The target is a CdiI immunity protein domain-containing protein from Paraburkholderia.

Target sequence: MKYYDLGQLIGGYFNEDFDYWGNTIEELVRACASGCTPEMINATVADIDRFKSDHAGNLDAAFEQEFGYQCDPTAWEQTTEAFLDKLKRLLLSE

Starting minibinder sequence: SNAALFAKRPNFSGRLHIKSAKAEYDEKEGLVVTLKGLDEDGKEVEIIQLQEPDKNALDTVNRLSKEPKDAVVQSKQKDGRVRINIWLIR

Folding the sequences together gives this model.
Amino acid sequence: MKYYDLGQLIGGYFNEDFDYWGNTIEELVRACASGCTPEMINATVADIDRFKSDHAGNLDAAFEQEFGYQCDPTAWEQTTEAFLDKLKRLLLSE
Amino acid sequence: SNAALFAKRPNFSGRLHIKSAKAEYDEKEGLVVTLKGLDEDGKEVEIIQLQEPDKNALDTVNRLSKEPKDAVVQSKQKDGRVRINIWLIR
Repeated sequence: MKYYDLGQLIGGYFNEDFDYWGNTIEELVRACASGCTPEMINATVADIDRFKSDHAGNLDAAFEQEFGYQCDPTAWEQTTEAFLDKLKRLLLSE
Repeated sequence: SNAALFAKRPNFSGRLHIKSAKAEYDEKEGLVVTLKGLDEDGKEVEIIQLQEPDKNALDTVNRLSKEPKDAVVQSKQKDGRVRINIWLIR
């Protein structure tokens, strides 16, 4: 999978069962990161950066195609870019 | 006593060296995921979790059935049901 670590974050914590882990984007990222190594966190951040770079100018459609069966950022009141930027900021803050 | 591992450890969070994984449908319980492996201290751990099926979870269990892997595993219980997330360490 080309974006494996990002896929684990979104697929594991931002699906229809998100409320097992928390109720806000911040809580979900913290739940995910609490067990992660620094290497896994950095790989996820790198996946976010690479996803945005690979799909510049087509970000919404690419996100929907890759992750749309699990996650719609508008359900979290975010654009796709803002959602990804927020995930990255939270991962880097621990 | 072995069959009661679910009751002893309804929530788990940690690193496992996973030796085997399987998913089986139970008529009463639905999808049951069983992981067997070693924790960070080398202690044998068996995690038996009720899981709502989704493609990501099933794909991960299938990959684990082919060879042992290290993973971060987190499980959480809510309303008598259990969700497990398995994040393979590359």

Nothing here comes from a binding experiment; every structure and every outcome is a prediction.

What happens to binding if we change the binder's Val72 to Gln, Lys76 to Ile and Arg83 to Gln? It is predicted to get far weaker. In the starting design, Val72 rests on target Gly35 and Met40, Lys76 and Arg83 lie against target Tyr20 and Trp21, and Arg83 forms a salt bridge with target Asp17. The variant cannot be placed reliably on the target. Removing two positive charges near an acidic residue may hurt, but we cannot single out one mutation.

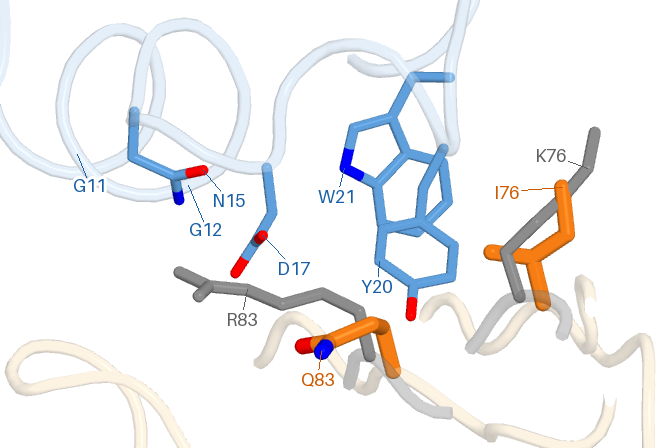
Arg83 to Gln and Lys76 to Ile near target Asp17, Tyr20 and Trp21, with old side chains gray, new ones orange and target residues blue. These views use one predicted model apiece and draw its polar contacts as dashes; the discussion ignores those that don't recur across predictions.

Up, down, or flat: binding after Arg81 to Met and Arg83 to Val? Down from the start, in the prediction. Position 81 only grazes target Tyr20 either way. Val83 still meets target Tyr20 and Trp21, but has no charge to pair with target Asp17. That lost salt bridge is the likeliest cost, even though binder Lys55 gains one with target Glu66.

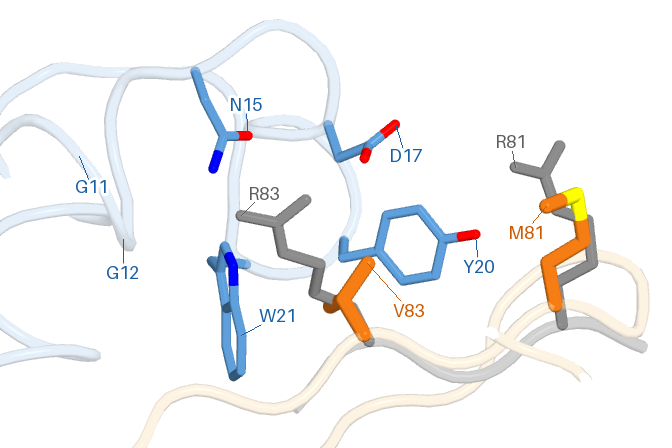
Arg83 to Val and Arg81 to Met beside target Asp17, Tyr20 and Trp21.

Does Arg15 to Ser with Gln74 to Met affect how the binder binds? It seems to: predicted binding weakens sharply, and no dependable binding mode emerges. Arg15 hardly reached the target, whereas Gln74 hydrogen-bonded to target Tyr13, Ser34 and the backbone of Ala31. Methionine cannot replace those bonds, which makes it the stronger suspect.

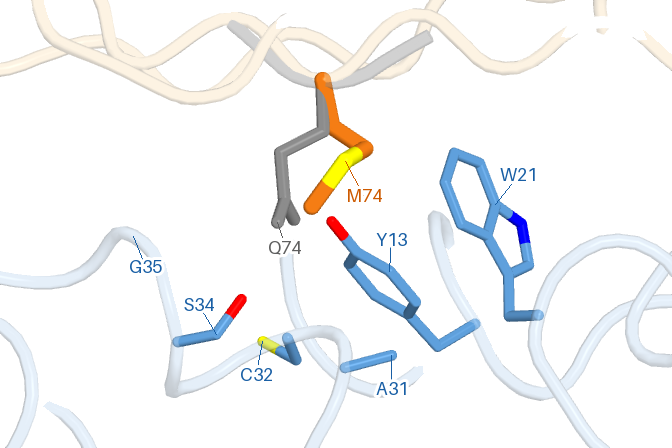
Gln74 to Met, laid onto the earlier design's pose, near target Tyr13, Trp21, Ala31 and Ser34.

Suppose you are deciding whether to order the design with Ser75 to Ala and Trp87 to Phe: does it bind better or worse than the start? Neither; it is predicted to be about the same. Position 75 stays at the margin. The smaller ring at 87 gives up target Tyr4 and Asp5, including a hydrogen bond to the latter, but keeps Gln8, Cys32, Cys36 and Met40 and adds Tyr13, which may compensate.

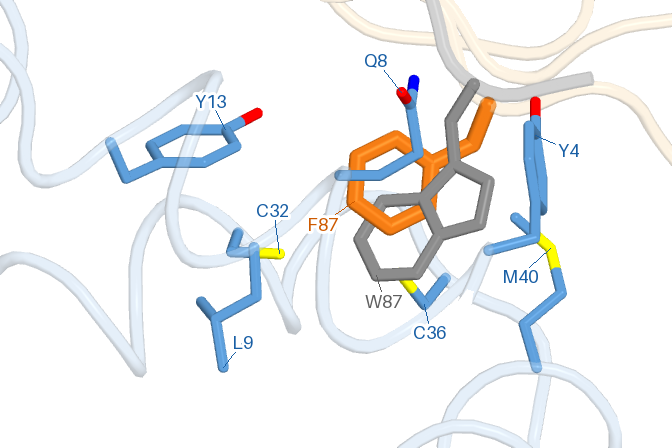
Trp87 to Phe among target Tyr4, Gln8, Tyr13, Cys32, Cys36 and Met40.

Were the binder to carry Val72 to Ile and Trp87 to Arg, how would it fare? It is predicted to be on par with the start. Ile72 covers target Gly35 and Met40 as valine did. Arg87 loses several of tryptophan's contacts but still lies along target Gln8, Cys32 and Met40, and hydrogen-bonds to the Cys32 backbone. Its long carbon stem can apparently do part of a ring's job.

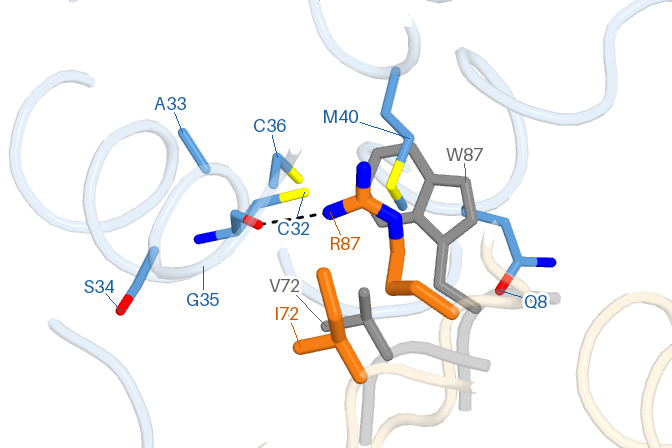
Trp87 to Arg and Val72 to Ile near target Gln8, Cys32, Gly35 and Met40.

Answer with up, down, or flat: how do Arg15 to Glu and Arg81 to Trp affect binding? Flat, as computed. Glu15 has no lasting contact, Trp81 settles against target Tyr20, and binder Gln51 gains a hydrogen bond to that same tyrosine. Added contacts need not bring a net gain, and we keep the starting design.

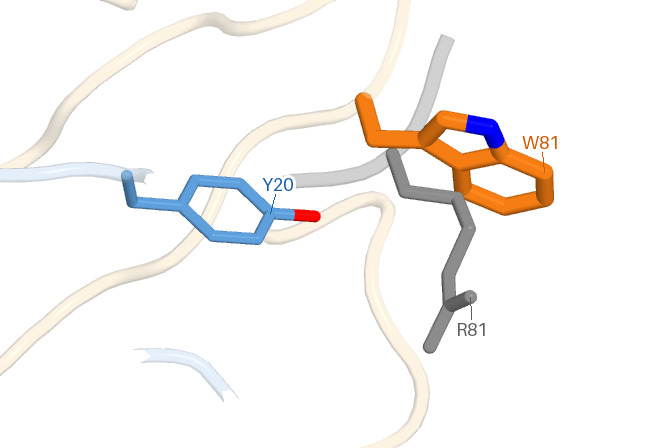
Arg81 to Trp beside target Tyr20.

What happens to binding if we go with Val72 to Tyr and Lys78 to Tyr? It is predicted to get much weaker, and the binder's placement becomes uncertain. Val72 sat against target Gly35 and Met40, where a bulky ring may fit poorly. Lys78 touched target Tyr20 and made a salt bridge with target Asp19, which tyrosine cannot form. This design does not separate the two effects.

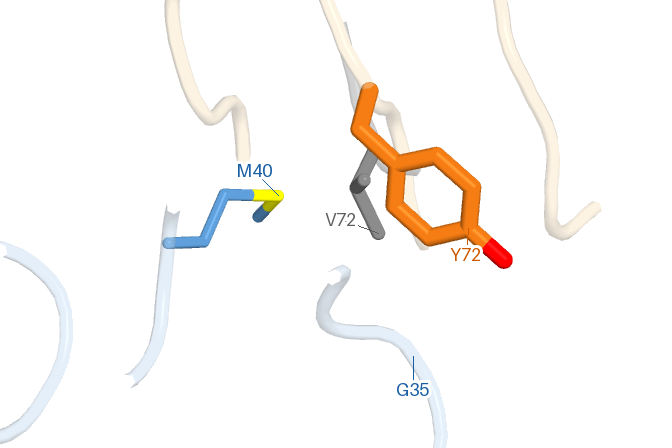
Val72 to Tyr beside target Gly35 and Met40.

Up, down, or flat: binding after Thr60 to Ser and Gln74 to Lys? Up, by prediction, and we carry both forward in the best design so far. Position 60 merely loses a faint contact with target Gln8. Lys74 gives up glutamine's bond to target Tyr13, stays against Trp21, and hydrogen-bonds to the target backbone at Ala31, Cys32 and Ser34. A target helix ends there, and the exposed carbonyl oxygens at a helix end suit a positive amino group, so lysine probably supplies the gain. Binder Val72 also picks up target Cys36.

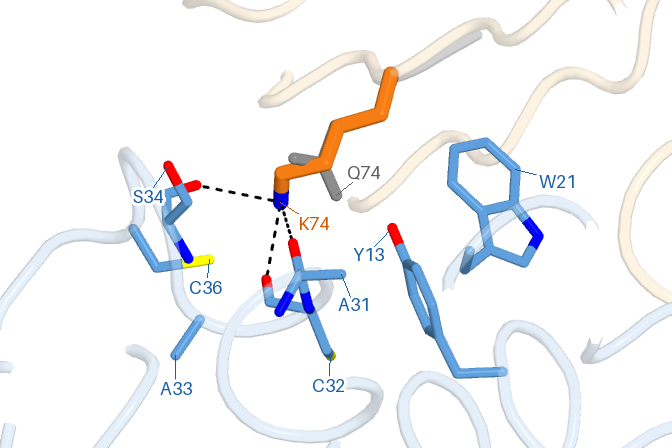
Gln74 to Lys near target Tyr13, Trp21, Ala31, Cys32 and Ser34.

Do Asn56 to Asp, Lys74 to Gln and Trp87 to Phe together affect binding? They seem to: modelled binding falls far below the best design so far. Gln74 returns to its old bonds, abandoning the backbone of target Cys32 and Ser34. Asp56 makes no stable contact, Phe87 loses target Tyr4, Asp5 and Cys36, and binder Leu88 loses its backbone bond to target Tyr4. Since Phe87 was tolerated earlier, suspicion falls on the other mutations or on the combination.

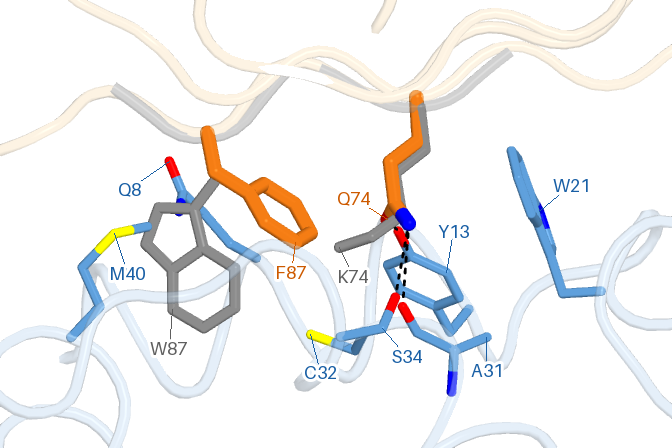
Lys74 to Gln and Trp87 to Phe near target Gln8, Tyr13, Trp21, Cys32 and Ser34.

Would a design with Asp59 to Glu and Val72 to Ser bind better or worse, if you ordered it? Far worse, according to the prediction. Position 59 stays off the target. Val72 fitted against target Gly35, Cys36 and Met40, which the small, polar serine only skims, and binder Lys74 loses its bond to the target Ala31 backbone. This patch appears to need a nonpolar partner.

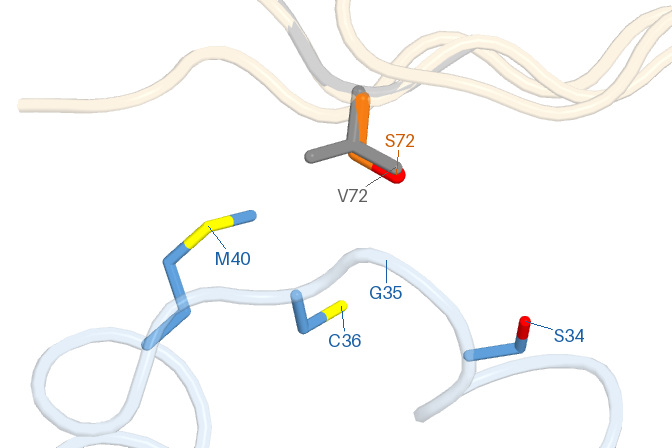
Val72 to Ser near target Ser34, Gly35, Cys36 and Met40.

Were the binder to carry Leu5 to Ala and Ala57 to Leu, how would it fare? It is predicted to do better, and becomes the best design so far. Neither position holds onto the target, before or after. Binder Asp54 gains a hydrogen bond to target Asn15, which hints at an indirect adjustment, but the contacts do not really explain the improvement.

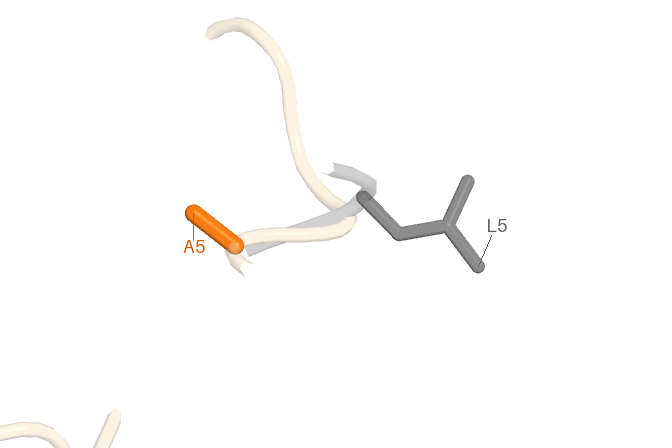
Leu5 to Ala, with the old binder laid onto the new pose and no target residue close enough to draw.

Answer with up, down, or flat: what do Asp54 to Asn and Lys55 to Glu do to binding? Flat, in the model, so neither is kept. Position 54 loses its bond to target Asn15, while position 55 trades packing against target Tyr69 for a hydrogen bond to it. New bonds from binder Arg15 and Asn56 to the target backbone may help balance the account.

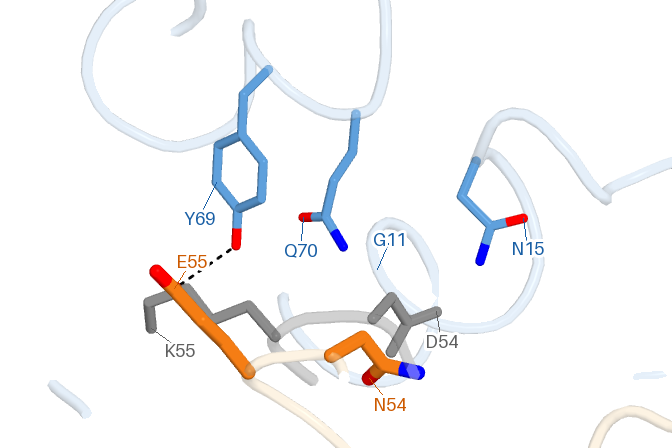
Asp54 to Asn and Lys55 to Glu near target Asn15 and Tyr69.

What happens to binding with Phe6 to Tyr, Asp54 to Ser and Arg81 to Lys? It is predicted to improve, and all three join the best design so far. Position 6 has no lasting target contact, Ser54 only brushes target Asn15 where aspartate bonded to it, and Lys81 leans on target Tyr20 as arginine did. Binder Lys78 gains a bond to the target Asp19 backbone, while binder Gln51 loses one to target Tyr20. These exchanges leave the cause unclear.

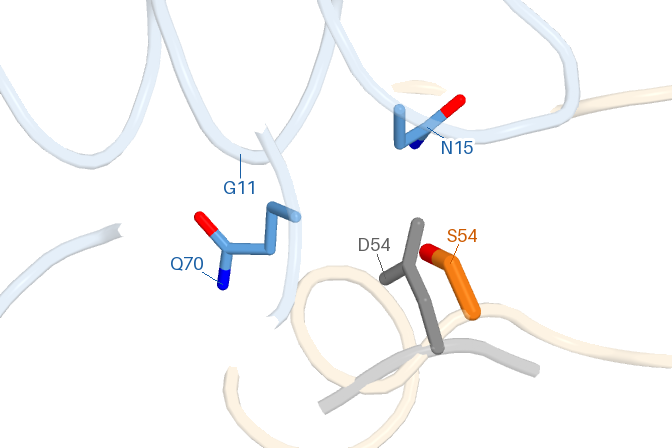
Asp54 to Ser near target Gly11, Asn15 and Gln70.

Up, down, or flat: binding after Lys55 to Tyr and Trp87 to Leu? Predicted flat, so we leave both behind. Tyr55 keeps the contact with target Tyr69. Leu87 retains target Tyr4, Asp5, Gln8 and Met40, but loses Cys32, Cys36 and the hydrogen bond to Asp5, while binder Leu88 moves against target Tyr4. Again, position 87 seems able to manage without tryptophan.

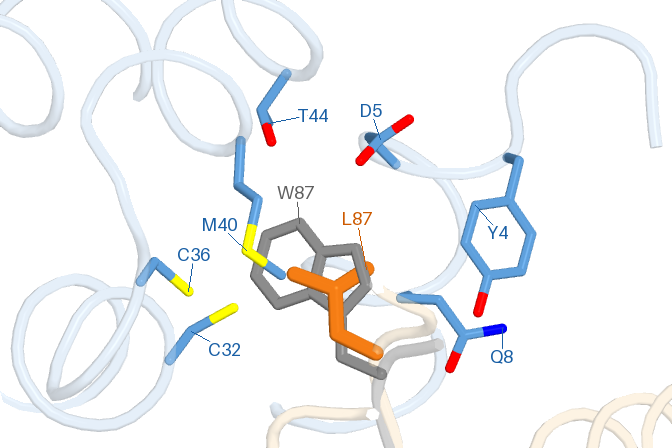
Trp87 to Leu among target Tyr4, Asp5, Gln8, Cys32, Cys36 and Met40.

Does Arg63 to Ala with Lys74 to Ile make a difference? It seems to: computed binding weakens. Ala63 no longer reaches target Tyr4. Ile74 still touches target Trp21, but its hydrocarbon side chain cannot bond to the backbone of target Ala31, Cys32 or Ser34. That fits an important role for lysine's amino group, although the loss at 63 may contribute.

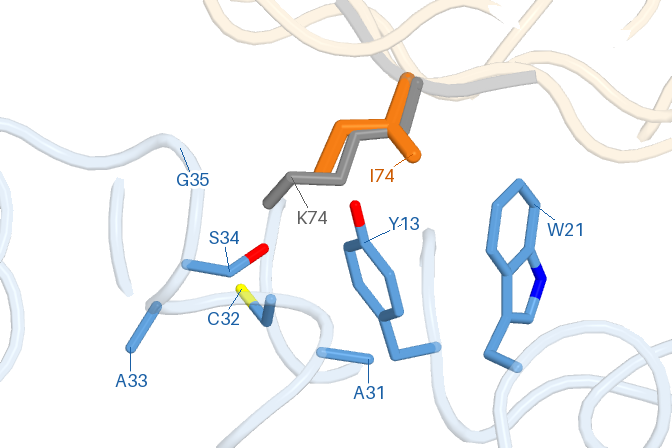
Lys74 to Ile near target Trp21, Ala31, Cys32 and Ser34.

If you ordered Val72 to Tyr with Ile84 to Val, should you expect better or worse binding? Worse; predicted binding drops. Position 84 remains at the fringe of target Trp21. Tyr72 keeps target Gly35, Cys36 and Met40 and even adds Thr37, so lost contacts are not the explanation. Both designs with Tyr72 fare poorly, suggesting that the ring is too bulky, though neither tests it alone.

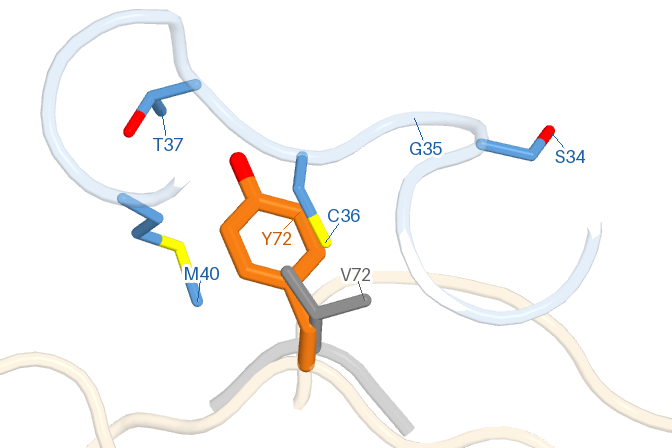
Val72 to Tyr against target Gly35, Cys36, Thr37 and Met40.

Were the binder to carry Asn56 to Gly and Ile84 to Thr, how would it compare with the best design so far? It is expected to be far worse. Asn56 hydrogen-bonded to target Gln8 and sat against Gly11; glycine does neither. Thr84 loses only a faint touch on target Trp21. The binder's fold might suffer too, since glycine tends to loosen a helix and threonine is less hydrophobic than isoleucine.

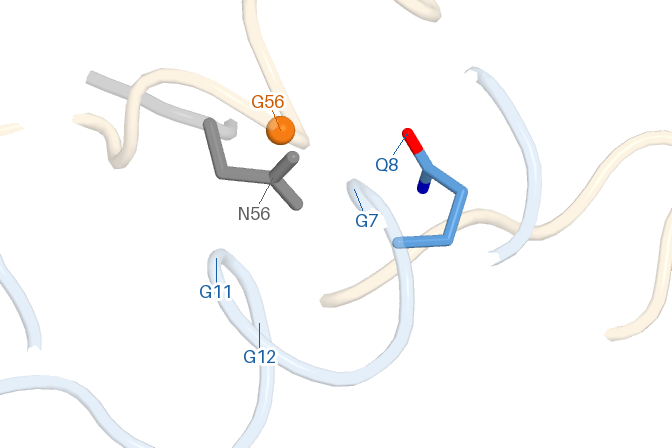
Asn56 to Gly near target Gly7, Gln8, Gly11 and Gly12.

Answer with up, down, or flat: how do Glu52 to Leu and Lys78 to Met affect binding? Flat, by prediction, and neither is carried forward. Position 52 scarcely meets target Asp17 in either form. Met78 lies against target Asp19 and Tyr20 without lysine's salt bridge or backbone hydrogen bond to Asp19. Perhaps packing by a long side chain is enough here.

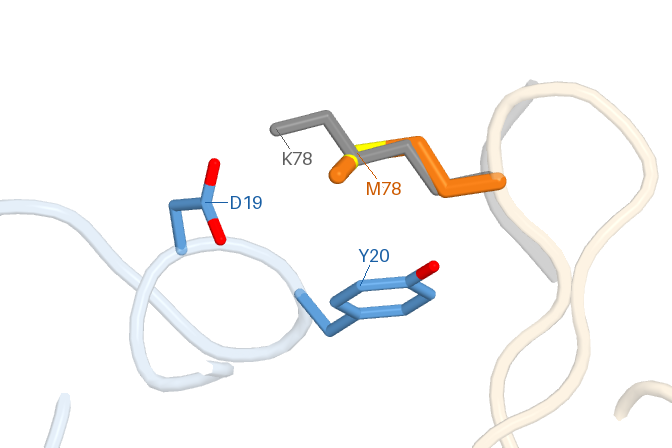
Lys78 to Met beside target Asp19 and Tyr20.

What happens to binding if we go with Asn56 to Gln, Lys78 to Pro and Asn85 to Gln? It is predicted to get far weaker. Gln56 leaves target Gln8 and Gly11 for Met1, Gly7 and Gln70. Pro78 leaves target Asp19 and Tyr20 for Asp17. Gln85 bonds to target Gln8, giving up asparagine's bond to the Gly12 backbone and its fit against Gly12, Tyr13 and Trp21. Binder Lys74 also loses its bonds to target Cys32 and Ser34. The interface appears to shift, perhaps because proline distorts the strand or the longer amides do not fit.

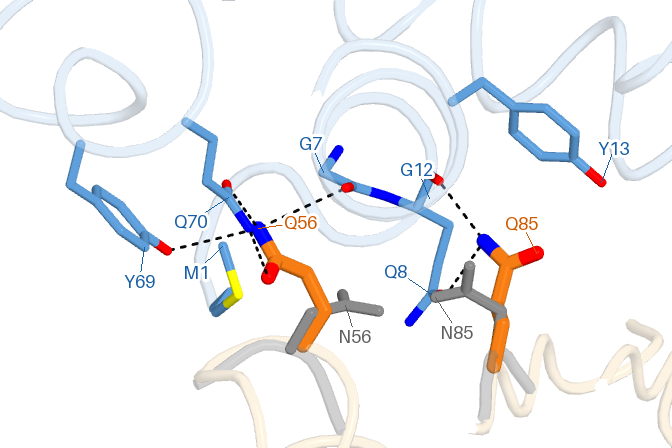
Asn56 to Gln and Asn85 to Gln, with the old binder laid onto the new pose, near target Met1, Gly7, Gln8, Gly12 and Gln70.

The best design overall carries Leu5 to Ala, Phe6 to Tyr, Asp54 to Ser, Ala57 to Leu, Thr60 to Ser, Gln74 to Lys and Arg81 to Lys, and is predicted to bind far better than the start.

Final sequence: SNAAAYAKRPNFSGRLHIKSAKAEYDEKEGLVVTLKGLDEDGKEVEIIQLQEPSKNLLDSVNRLSKEPKDAVVKSKQKDGKVRINIWLIR

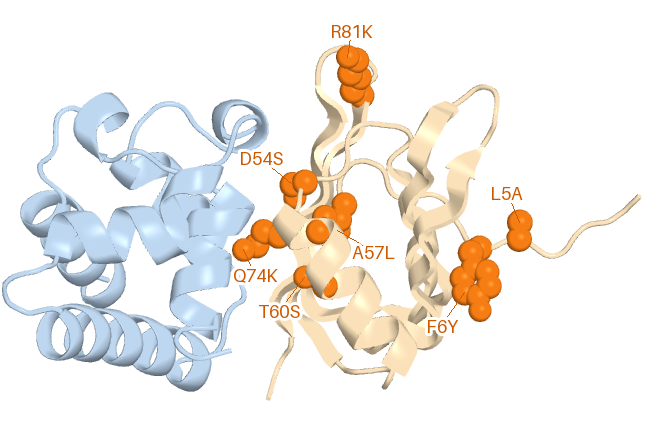
The whole final complex, with the target pale blue, the binder pale orange and side chains that differ from the start as orange spheres.

So what does this target want from a binder? The predictions favor an interface carried by two strands, with help from a helix. They favor lysine at 74, bonding to the target backbone from Ala31 to Ser34, and a compact hydrophobic residue at 72, valine or isoleucine, against target Gly35 and Met40. They favor keeping Arg83 opposite target Asp17, Lys76 along target Tyr20 and Trp21, and the short amides of Asn56 and Asn85 close to target Gln8, Gly11 and Gly12. Position 87 seems to accept several sizeable side chains that reach target Gln8 and Met40, and position 78 accepts methionine as well as lysine.

The predictions argue against serine or tyrosine at 72, nonpolar residues at 74, losing the charge at 83, replacing either asparagine, and proline at 78. Because every design changes several residues at once, each of these preferences remains an inference.